Review of a minibinder against an ImmA/IrrE family metallo-endopeptidase

The starting design was a helical minibinder of 81 residues, set against strands and loops of its target, an ImmA/IrrE family metallo-endopeptidase from Lentilactobacillus. Every structure and binding effect described here was predicted by computation, not measured.

Target sequence: MDDLATELLNYAFDMGISVVLTNKLQSDTPPLADIDKNRIVINLNWYRPRQIPLQICHEIAHIKHHDQNVHVLAFSSIFSNPKDELSANTAAIKMLIPRFFDDVEPEDINAQDFMDYFDIPSHLYKIVVEEIHKYVEKHY

Starting binder sequence: MSEKELYEIAKKLIKAAEKLYDKNNFSSDAKKYIKKKLKKLKKVVDNEELDELILIDYFIKFQAVMNFDPSSDLLDLLIDN

A model of the two together, with the target as the first chain:
């Protein structure tokens, strides 16, 4: 949890979002967006720790969108919901792409590298490819 | 919070989760998840093994699948270690 995680936490601070990082929860307990207190809860014990940056972005997206019924993680097929979760997943992937590919030459931009680095669940692969295409078109 | 209050909140959470389970049309996978977590929480309550962190943990798990409103007061316990 290095420069990227710090950058995401700074982004949350700039938006006035409080971040609760906790190691007191079970390894399978998902993160949470608390709209009323403008804060997110991130489980540092999460059993797939490389997913934590996407979790941070996903919960920030719920706060930013003011999703009143924010409740489901992108990372489990059990928790997938149609509209609010798809929007939050797309927004989270959009937040990570430029931060991950910042100094990467266009010919080296690779969706699977992104998927591997963040341990992105395979059901989100199509969204990652679509958002990478948009990123490349905009910046090149 | 007192031990009595802790178990009263847990019993209310179980009842609320059971009501939503019966009322809503969850997917088969979500139903299996909810049943499993209810069974485990009921066992923790029956065995008198509940503590504040376990309660918060199950609250978050149920909120993730059942659209409970977050309880800001319970989440504050995560800040104090």
């Amino acid at each position: 949890m290095d420069d990227l995680a710090t950058e995401l936490l700074n982004y949350a601070f700039d938006m006035g979002i409080s971040v609760v990082l906790t190691n007191k929860l079970q390894s399978d307990t998902p993160p949470l967006a608390d709209i009323d207190k403008n804060r997110i809860v991130i489980n540092l014990n999460w059993y797939r720790p490389r997913q934590i940056p996407l979790q941070i972005c996903h919960e920030i997206a719920h706060i930013k969108h003011h999703d009143q019924n924010v409740h489901v993680l992108a990372f489990s097929s059990i928790f997938s919901n149609p509209k609010d979760e798809l929007s939050a997943n797309t927004a989270a992937i959009k937040m990570l792409i430029p931060r991950f590919f910042d100094d990467v030459e266009p010919e080296d931009i690779n969706a699977q590298d992104f998927m591997d680095y963040f341990d992105i669940p395979s059901h989100l692969y199509k969204i990652v490819v679509e958002e990478i295409h948009k990123y490349v078109e905009k910046h090149y | 919070m007192s031990e009595k209050e802790l178990y009263e909140i847990a019993k209310k959470l179980i009842k609320a989760a059971e009501k939503l389970y019966d009322k809503n049309n969850f997917s088969s996978d979500a139903k299996k998840y909810i049943k499993k977590k209810l069974k485990k929480l009921k066992k923790v309550v029956d065995n008198e093994e509940l503590d504040e962190l376990i309660l918060i943990d199950y609250f978050i798990k149920f909120q993730a699948v059942m659209n409970f409103d977050p309880s800001s007061d319970l989440l504050d316990l995560l800040i104090d270690n």

The binder's second helix met target Asp28, Ile78 and Phe79. Its third helix ran along the target loop from Lys24 to Pro30, where binder Asp57 and Lys61 made hydrogen bonds and Ile60 packed. The fourth helix and tail covered the target strands bearing Val20, Thr22, Leu32 and Asp34, while binder Asp76 formed salt bridges with target Lys37 and Arg39. Each variant was made from, and compared with, the best design so far, called the incumbent.

The first variant changed lysine 61 to histidine and phenylalanine 68 to asparagine. Lys61 had hydrogen-bonded to target Gln26 and Thr29 and paired with Asp28, while Phe68, in a loop, had no steady partner. Predicted affinity decreased sharply, and no reliable pose emerged. A shorter, mostly neutral histidine would probably forfeit the salt bridge, but either mutation could have been responsible.

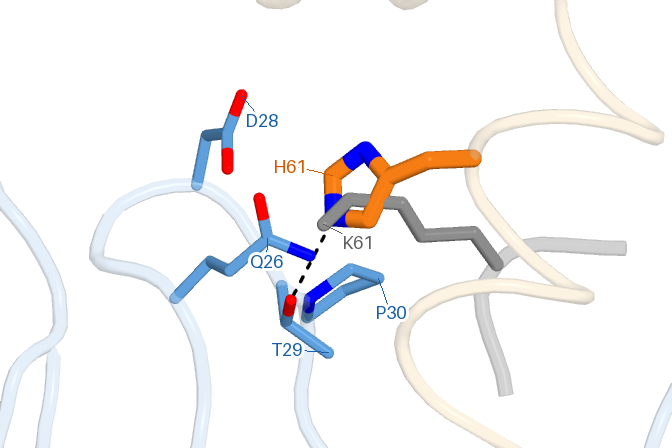
Lysine 61 (gray) to histidine (orange), with target Gln26, Asp28, Thr29 and Pro30 in blue. Only one of the repeated predictions is pictured each time, with dashes for its possible hydrogen bonds; the text goes by what most predictions agree on, which may be fewer bonds.

Valine 65 to leucine enlarged a third-helix residue resting on target Phe79. Predicted affinity was essentially unchanged. Leucine touched the same ring, apparently gaining nothing from its extra carbon, and valine stayed.

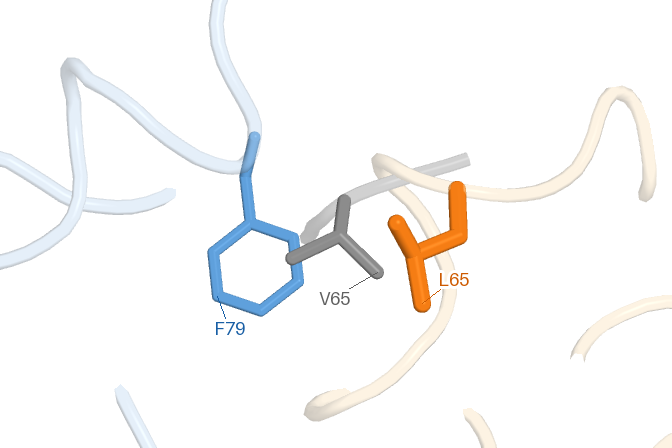
Valine 65 to leucine, beside target Phe79.

Lysine 61 to aspartate reversed the charge that had paired with target Asp28. The mutation was computed to be strongly unfavorable, and the binder could not be placed with confidence. Aspartate was probably repelled by Asp28 and too short to replace lysine's hydrogen bonds.

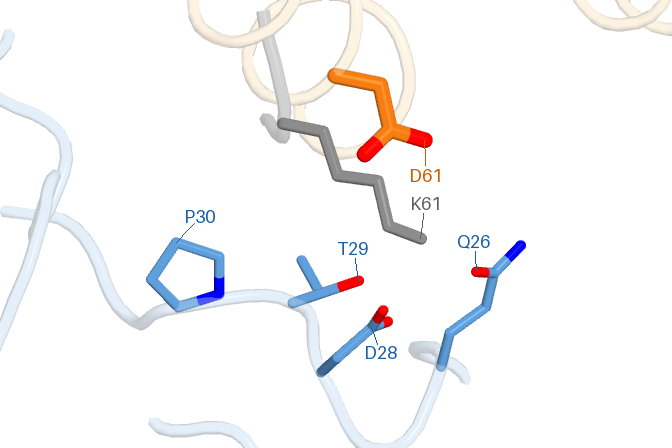
Lysine 61 to aspartate, with target Gln26, Asp28 and Thr29.

Aspartate 69 to histidine altered a loop residue with no lasting target contact. The predicted effect was neutral. His69 packed against target Asn69, and binder Leu77 and Asp80 gained a backbone hydrogen bond and a salt bridge, respectively, with target Lys24. The added contacts brought no evident advantage, and the mutation was dropped.

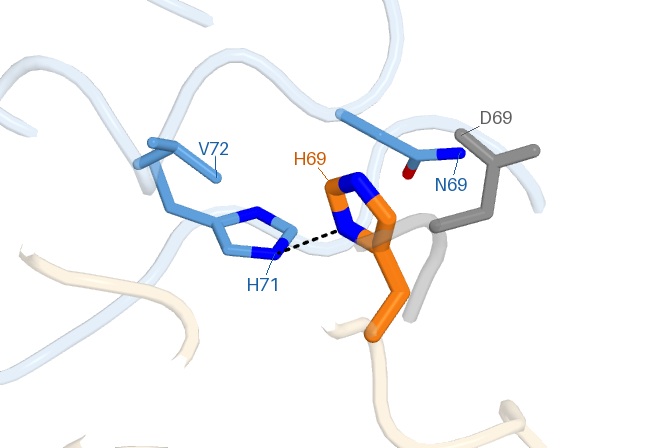
Aspartate 69 to histidine, with target Asn69, His71 and Val72.

Alanine 64 to glycine was combined with phenylalanine 68 to asparagine. Of the two, only Ala64, in the third helix, had a steady partner, target Pro30. The modelled interface deteriorated severely, leaving no dependable pose. Glycine may have loosened the helix, or the aromatic ring may have supported the binder's own fold.

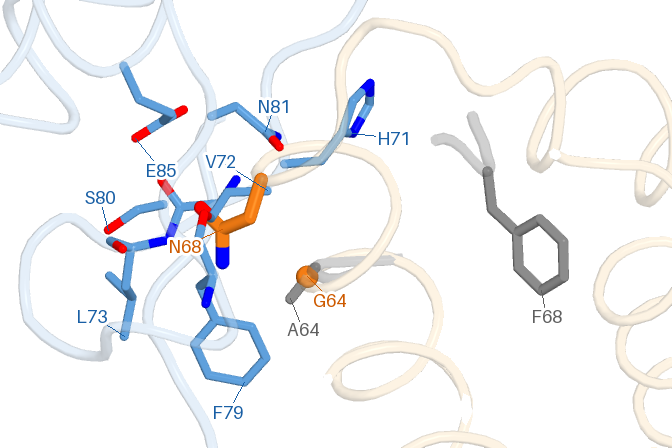
Alanine 64 to glycine and phenylalanine 68 to asparagine, overlaid on the earlier pose near target His71, Val72 and Phe79.

Serine 72 to tyrosine replaced a fourth-helix residue that hydrogen-bonded to target Asp34, touched Lys37 and bonded through its backbone to Arg39. Predicted affinity held about level. Tyr72 kept no steady contact, but binder Asp73 gained a salt bridge with target Lys37, which may have compensated. Serine was retained.

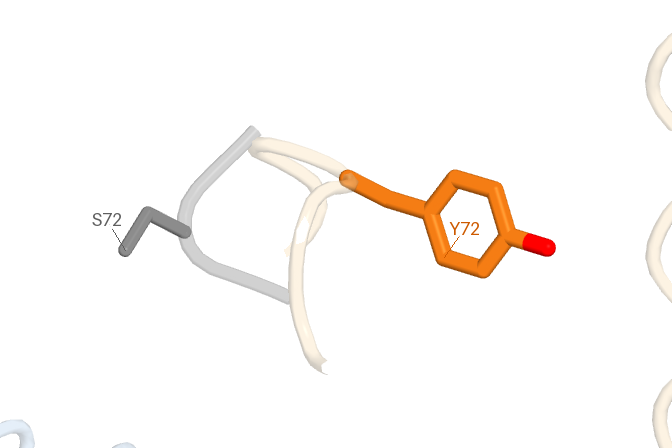
Serine 72 to tyrosine, with the old binder overlaid on the new pose and no target residue close enough to draw.

Leucine 75 to phenylalanine put a ring where the fourth helix lay against target Leu32 and Asp34. The variant was predicted to bind more weakly. Phe75 kept both partners, but binder Ile60 left target Leu25, and Lys61 lost its hydrogen bond to target Thr29 while gaining packing against Gln26. The extra bulk seems to have shifted the third helix.

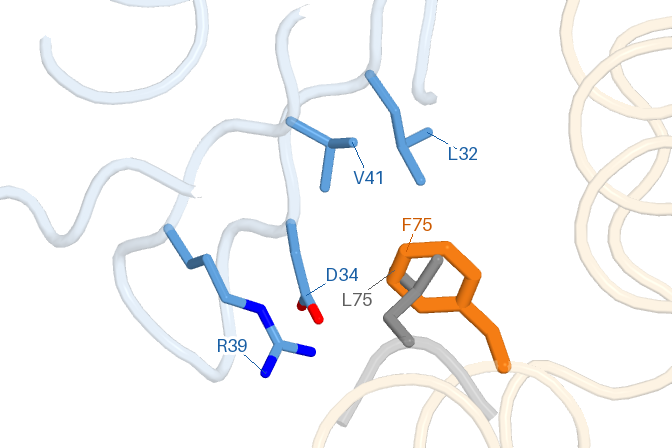
Leucine 75 to phenylalanine near target Leu32 and Asp34, with the old binder overlaid on the new pose.

Alanine 30 to serine, in the second helix, came with aspartate 73 to glycine, in the fourth. The old residues had only grazed target Ile78 and Lys37, respectively. The predicted effect was negative. Ser30 hydrogen-bonded to the backbone of target Ile78, but binder Leu78 lost contact with target Leu25. Glycine may have unsettled the fourth helix, although neither mutation was tested alone.

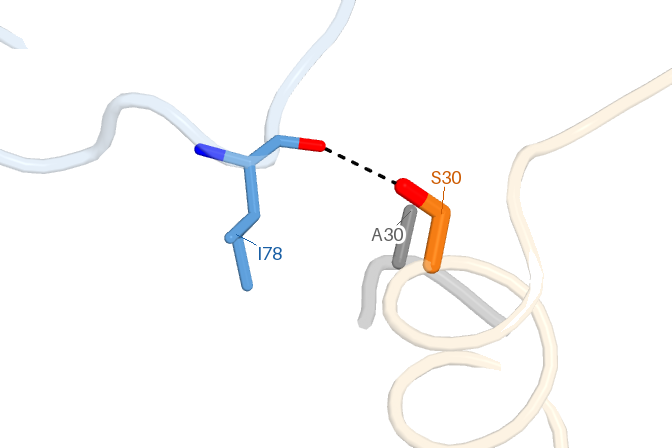
Alanine 30 to serine, beside target Ile78.

Lysine 37 to tyrosine replaced the second helix's salt-bridge partner for target Asp28. Predicted affinity decreased. Tyrosine scarcely reached Asp28, binder Lys36 took over the bridge, and Ile60 came away from target Pro30. The neighboring lysine was apparently an imperfect substitute.

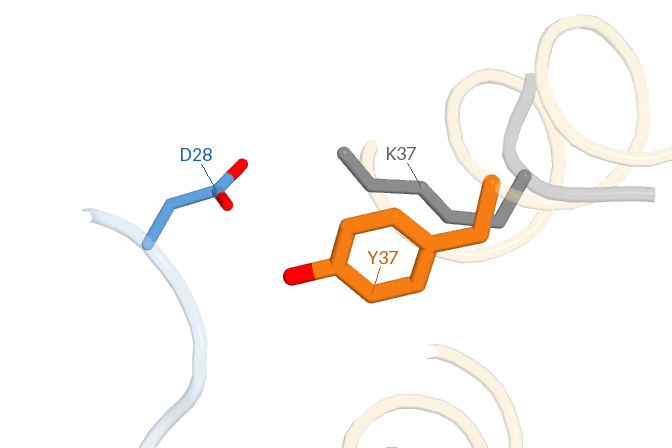
Lysine 37 to tyrosine, beside target Asp28.

Phenylalanine 68 to asparagine was next paired with isoleucine 79 to valine, which shortened a tail residue lying on target Val20. The pair was computed to be highly unfavorable and gave no trustworthy pose. Every variant carrying Asn68 had now fared this way, casting suspicion on it, though target contacts offered no explanation.

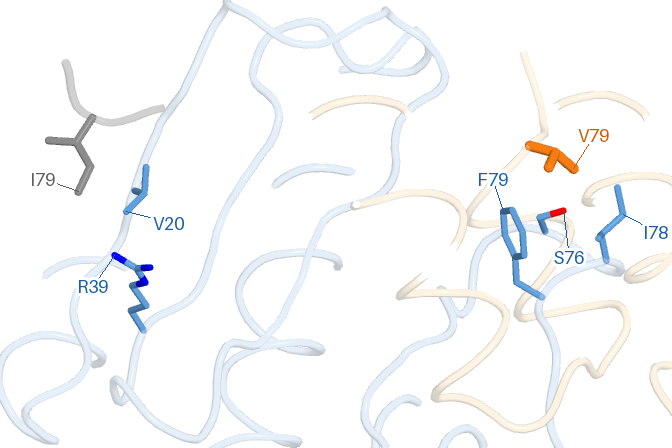
Isoleucine 79 to valine, overlaid on the earlier pose near target Val20 and Arg39.

Lysine 61 to histidine and leucine 75 to valine together altered the polar contacts around target Asp28 and the packing against Leu32 and Asp34. The variant was predicted to bind far more weakly, and its placement was uncertain. Shortening side chains on two helices may have loosened both patches at once.

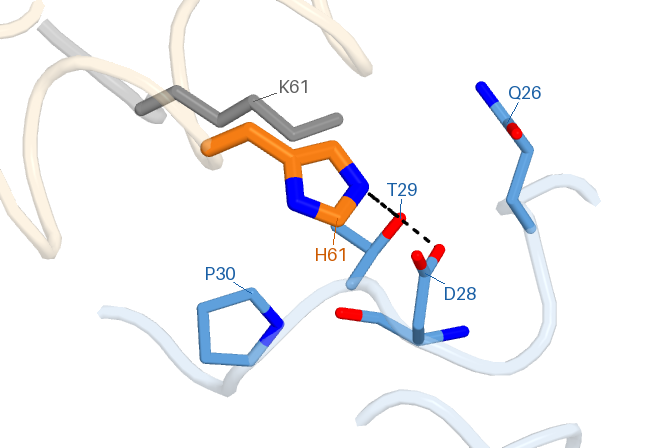
Lysine 61 to histidine, with target Gln26, Asp28 and Thr29.

Leucine 75 to glutamine, alone, made the side chain over target Leu32 and Asp34 polar. Predicted affinity decreased steeply, with no credible pose. Burying an amide against Leu32 was probably costly. Taken with the phenylalanine result, this suggested that the site needed both nonpolar character and leucine's shape.

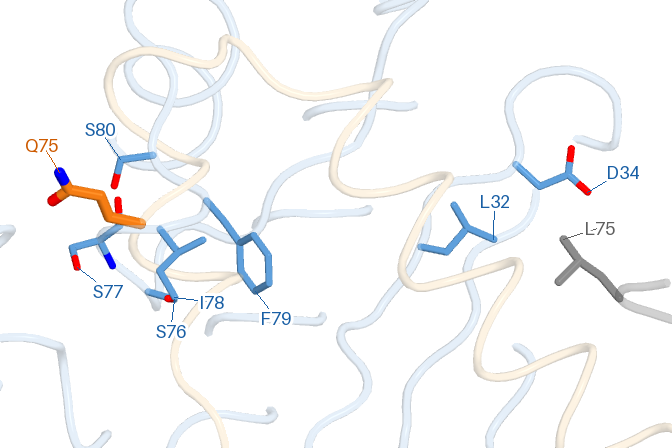
Leucine 75 to glutamine, overlaid on the earlier pose near target Leu32 and Asp34.

Glutamine 63 to glutamate charged a third-helix residue that touched target Leu32 and His71 and hydrogen-bonded to the backbone of Val70. The predicted effect was strongly negative, and the pose was left unresolved. Since the two side chains are nearly the same shape, the likely problem was a negative charge beside nonpolar surface and backbone carbonyls.

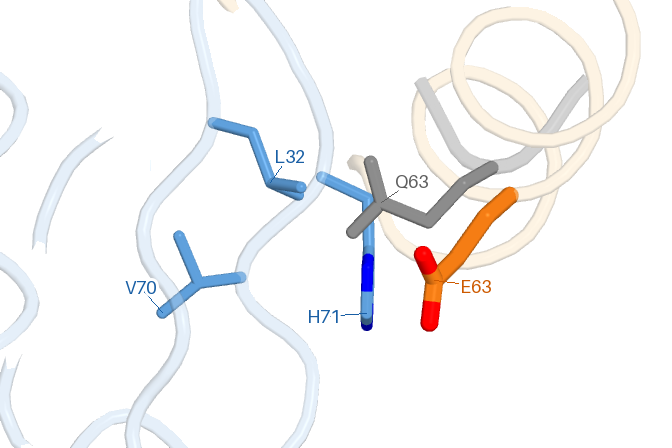
Glutamine 63 to glutamate, overlaid on the earlier pose near target Leu32, Val70 and His71.

Tyrosine 33 to isoleucine exchanged the second-helix ring that lay against target Ile78 and Phe79. The modelled interface deteriorated. Ile33 made no steady contact, probably for lack of reach, and a new backbone hydrogen bond between binder Leu77 and target Lys24 did not make up the difference.

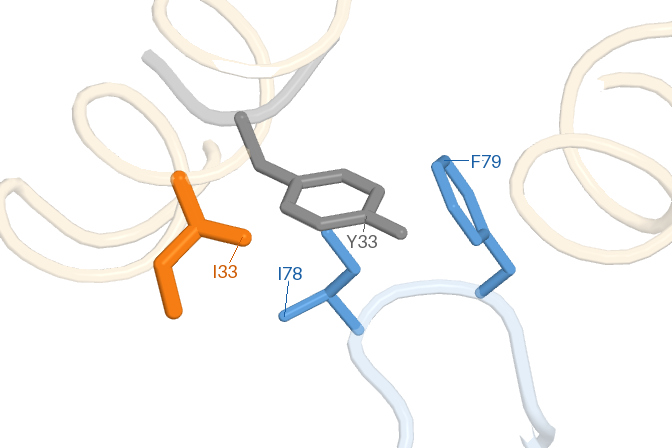
Tyrosine 33 to isoleucine, with target Ile78 and Phe79.

Lysine 61 to histidine, again at the contact with target Gln26, Asp28 and Thr29, was joined by serine 71 to valine, at a loop position without a steady partner. The variant was predicted to bind more weakly. His61 still touched Asp28 and hydrogen-bonded to Thr29, but lacked the salt bridge and the bond to Gln26. Val71 found no partner, and binder Tyr33 lost target Ile78. The missing polar contacts were a plausible cause, though histidine was never tested alone.

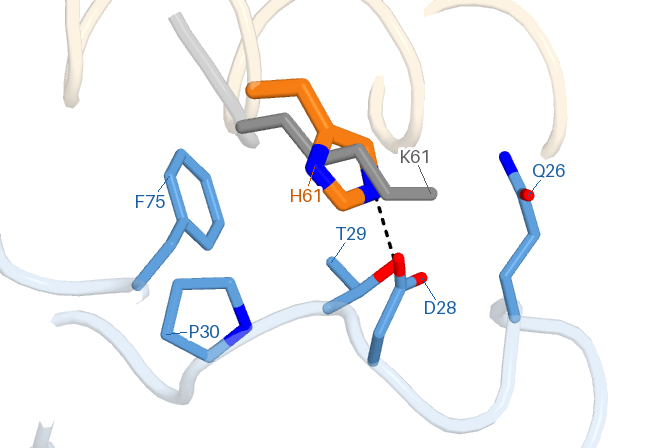
Lysine 61 to histidine, with target Gln26, Asp28, Thr29 and Phe75.

Isoleucine 79 to valine, now by itself, trimmed the tail's contact with target Val20. Predicted affinity increased, and this variant replaced the starting design as the incumbent. Val79 still rested on Val20, so the contacts did not explain the gain. The result further implicated Asn68 in the earlier pairing.

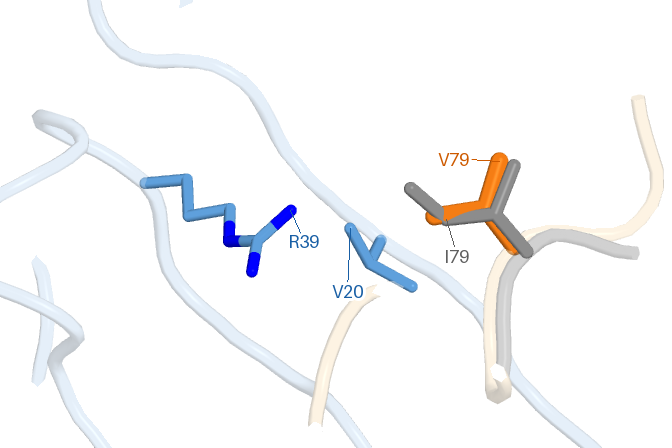
Isoleucine 79 to valine, with target Val20 and Arg39.

On that background came lysine 43 to glycine and glutamine 63 to glycine. Lys43, in the second helix, had no steady partner, and Gln63 in this incumbent held only its hydrogen bond to the backbone of target Val70. The modelled interface improved, and both mutations were carried forward. Gly43 made no steady contact and Gly63 merely brushed Val70, while binder Asp69 and Pro70 settled against target Asn69 and Leu32, respectively. Removing the glutamine may have let the loop approach without introducing a charge as glutamate had, but the credit could not be divided between the glycines.

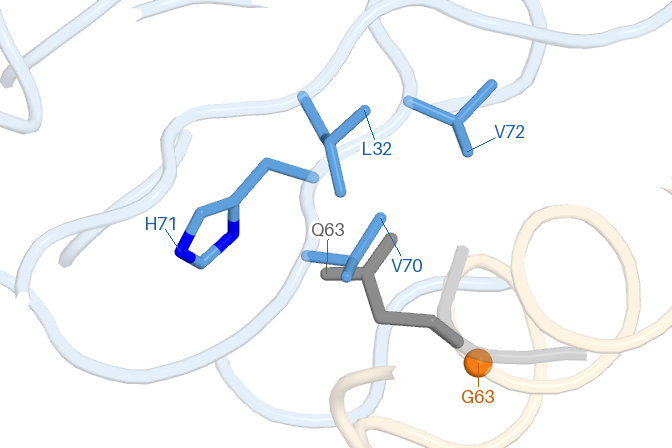
Glutamine 63 to glycine, with target Leu32, Val70 and His71.

Isoleucine 56 to valine shortened a third-helix residue with no persistent target contact. The mutation was computed to be favorable and was kept. Val56 likewise had no partner, and binder Asp69 lost its contact with target Asn69. The contacts left the gain unexplained, though packing within the binder may have changed.

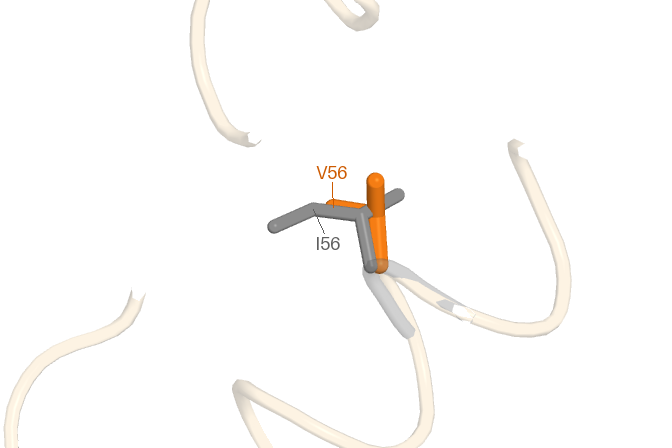
Isoleucine 56 to valine, with no target residue close enough to draw.

That variant was the best overall. Carrying Gly43, Val56, Gly63 and Val79, it had a confidently modelled interface and was predicted to bind far more tightly than the starting design.

Final binder sequence: MSEKELYEIAKKLIKAAEKLYDKNNFSSDAKKYIKKKLKKLKGVVDNEELDELILVDYFIKFGAVMNFDPSSDLLDLLVDN

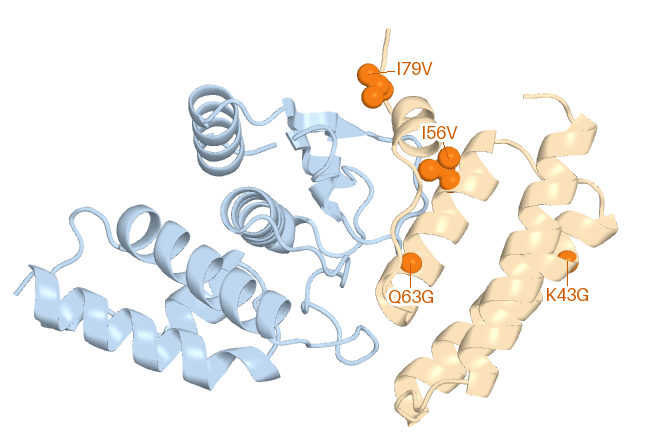
The final complex, with the target pale blue, the binder pale orange and the side chains that differ from the start as orange spheres.

The predictions favored long, positive side chains at binder positions 37 and 61, facing target Asp28, an aromatic ring at 33 against target Ile78 and Phe79, and leucine at 75 over target Leu32. Binder Asp57 and Ile60 along the target's Leu25 to Pro30 loop, and Asp76 against target Lys37 and Arg39, also carried the interface but were never varied. Valine was favored at 56 and 79, as was glycine at 63 together with glycine at 43, while positions 65, 69 and 72 tolerated the single replacement each received. The predictions argued against acidic residues at 61 or 63, against a bulkier or polar residue at 75 and, on the evidence of paired mutations only, against histidine at 61 or asparagine in place of Phe68.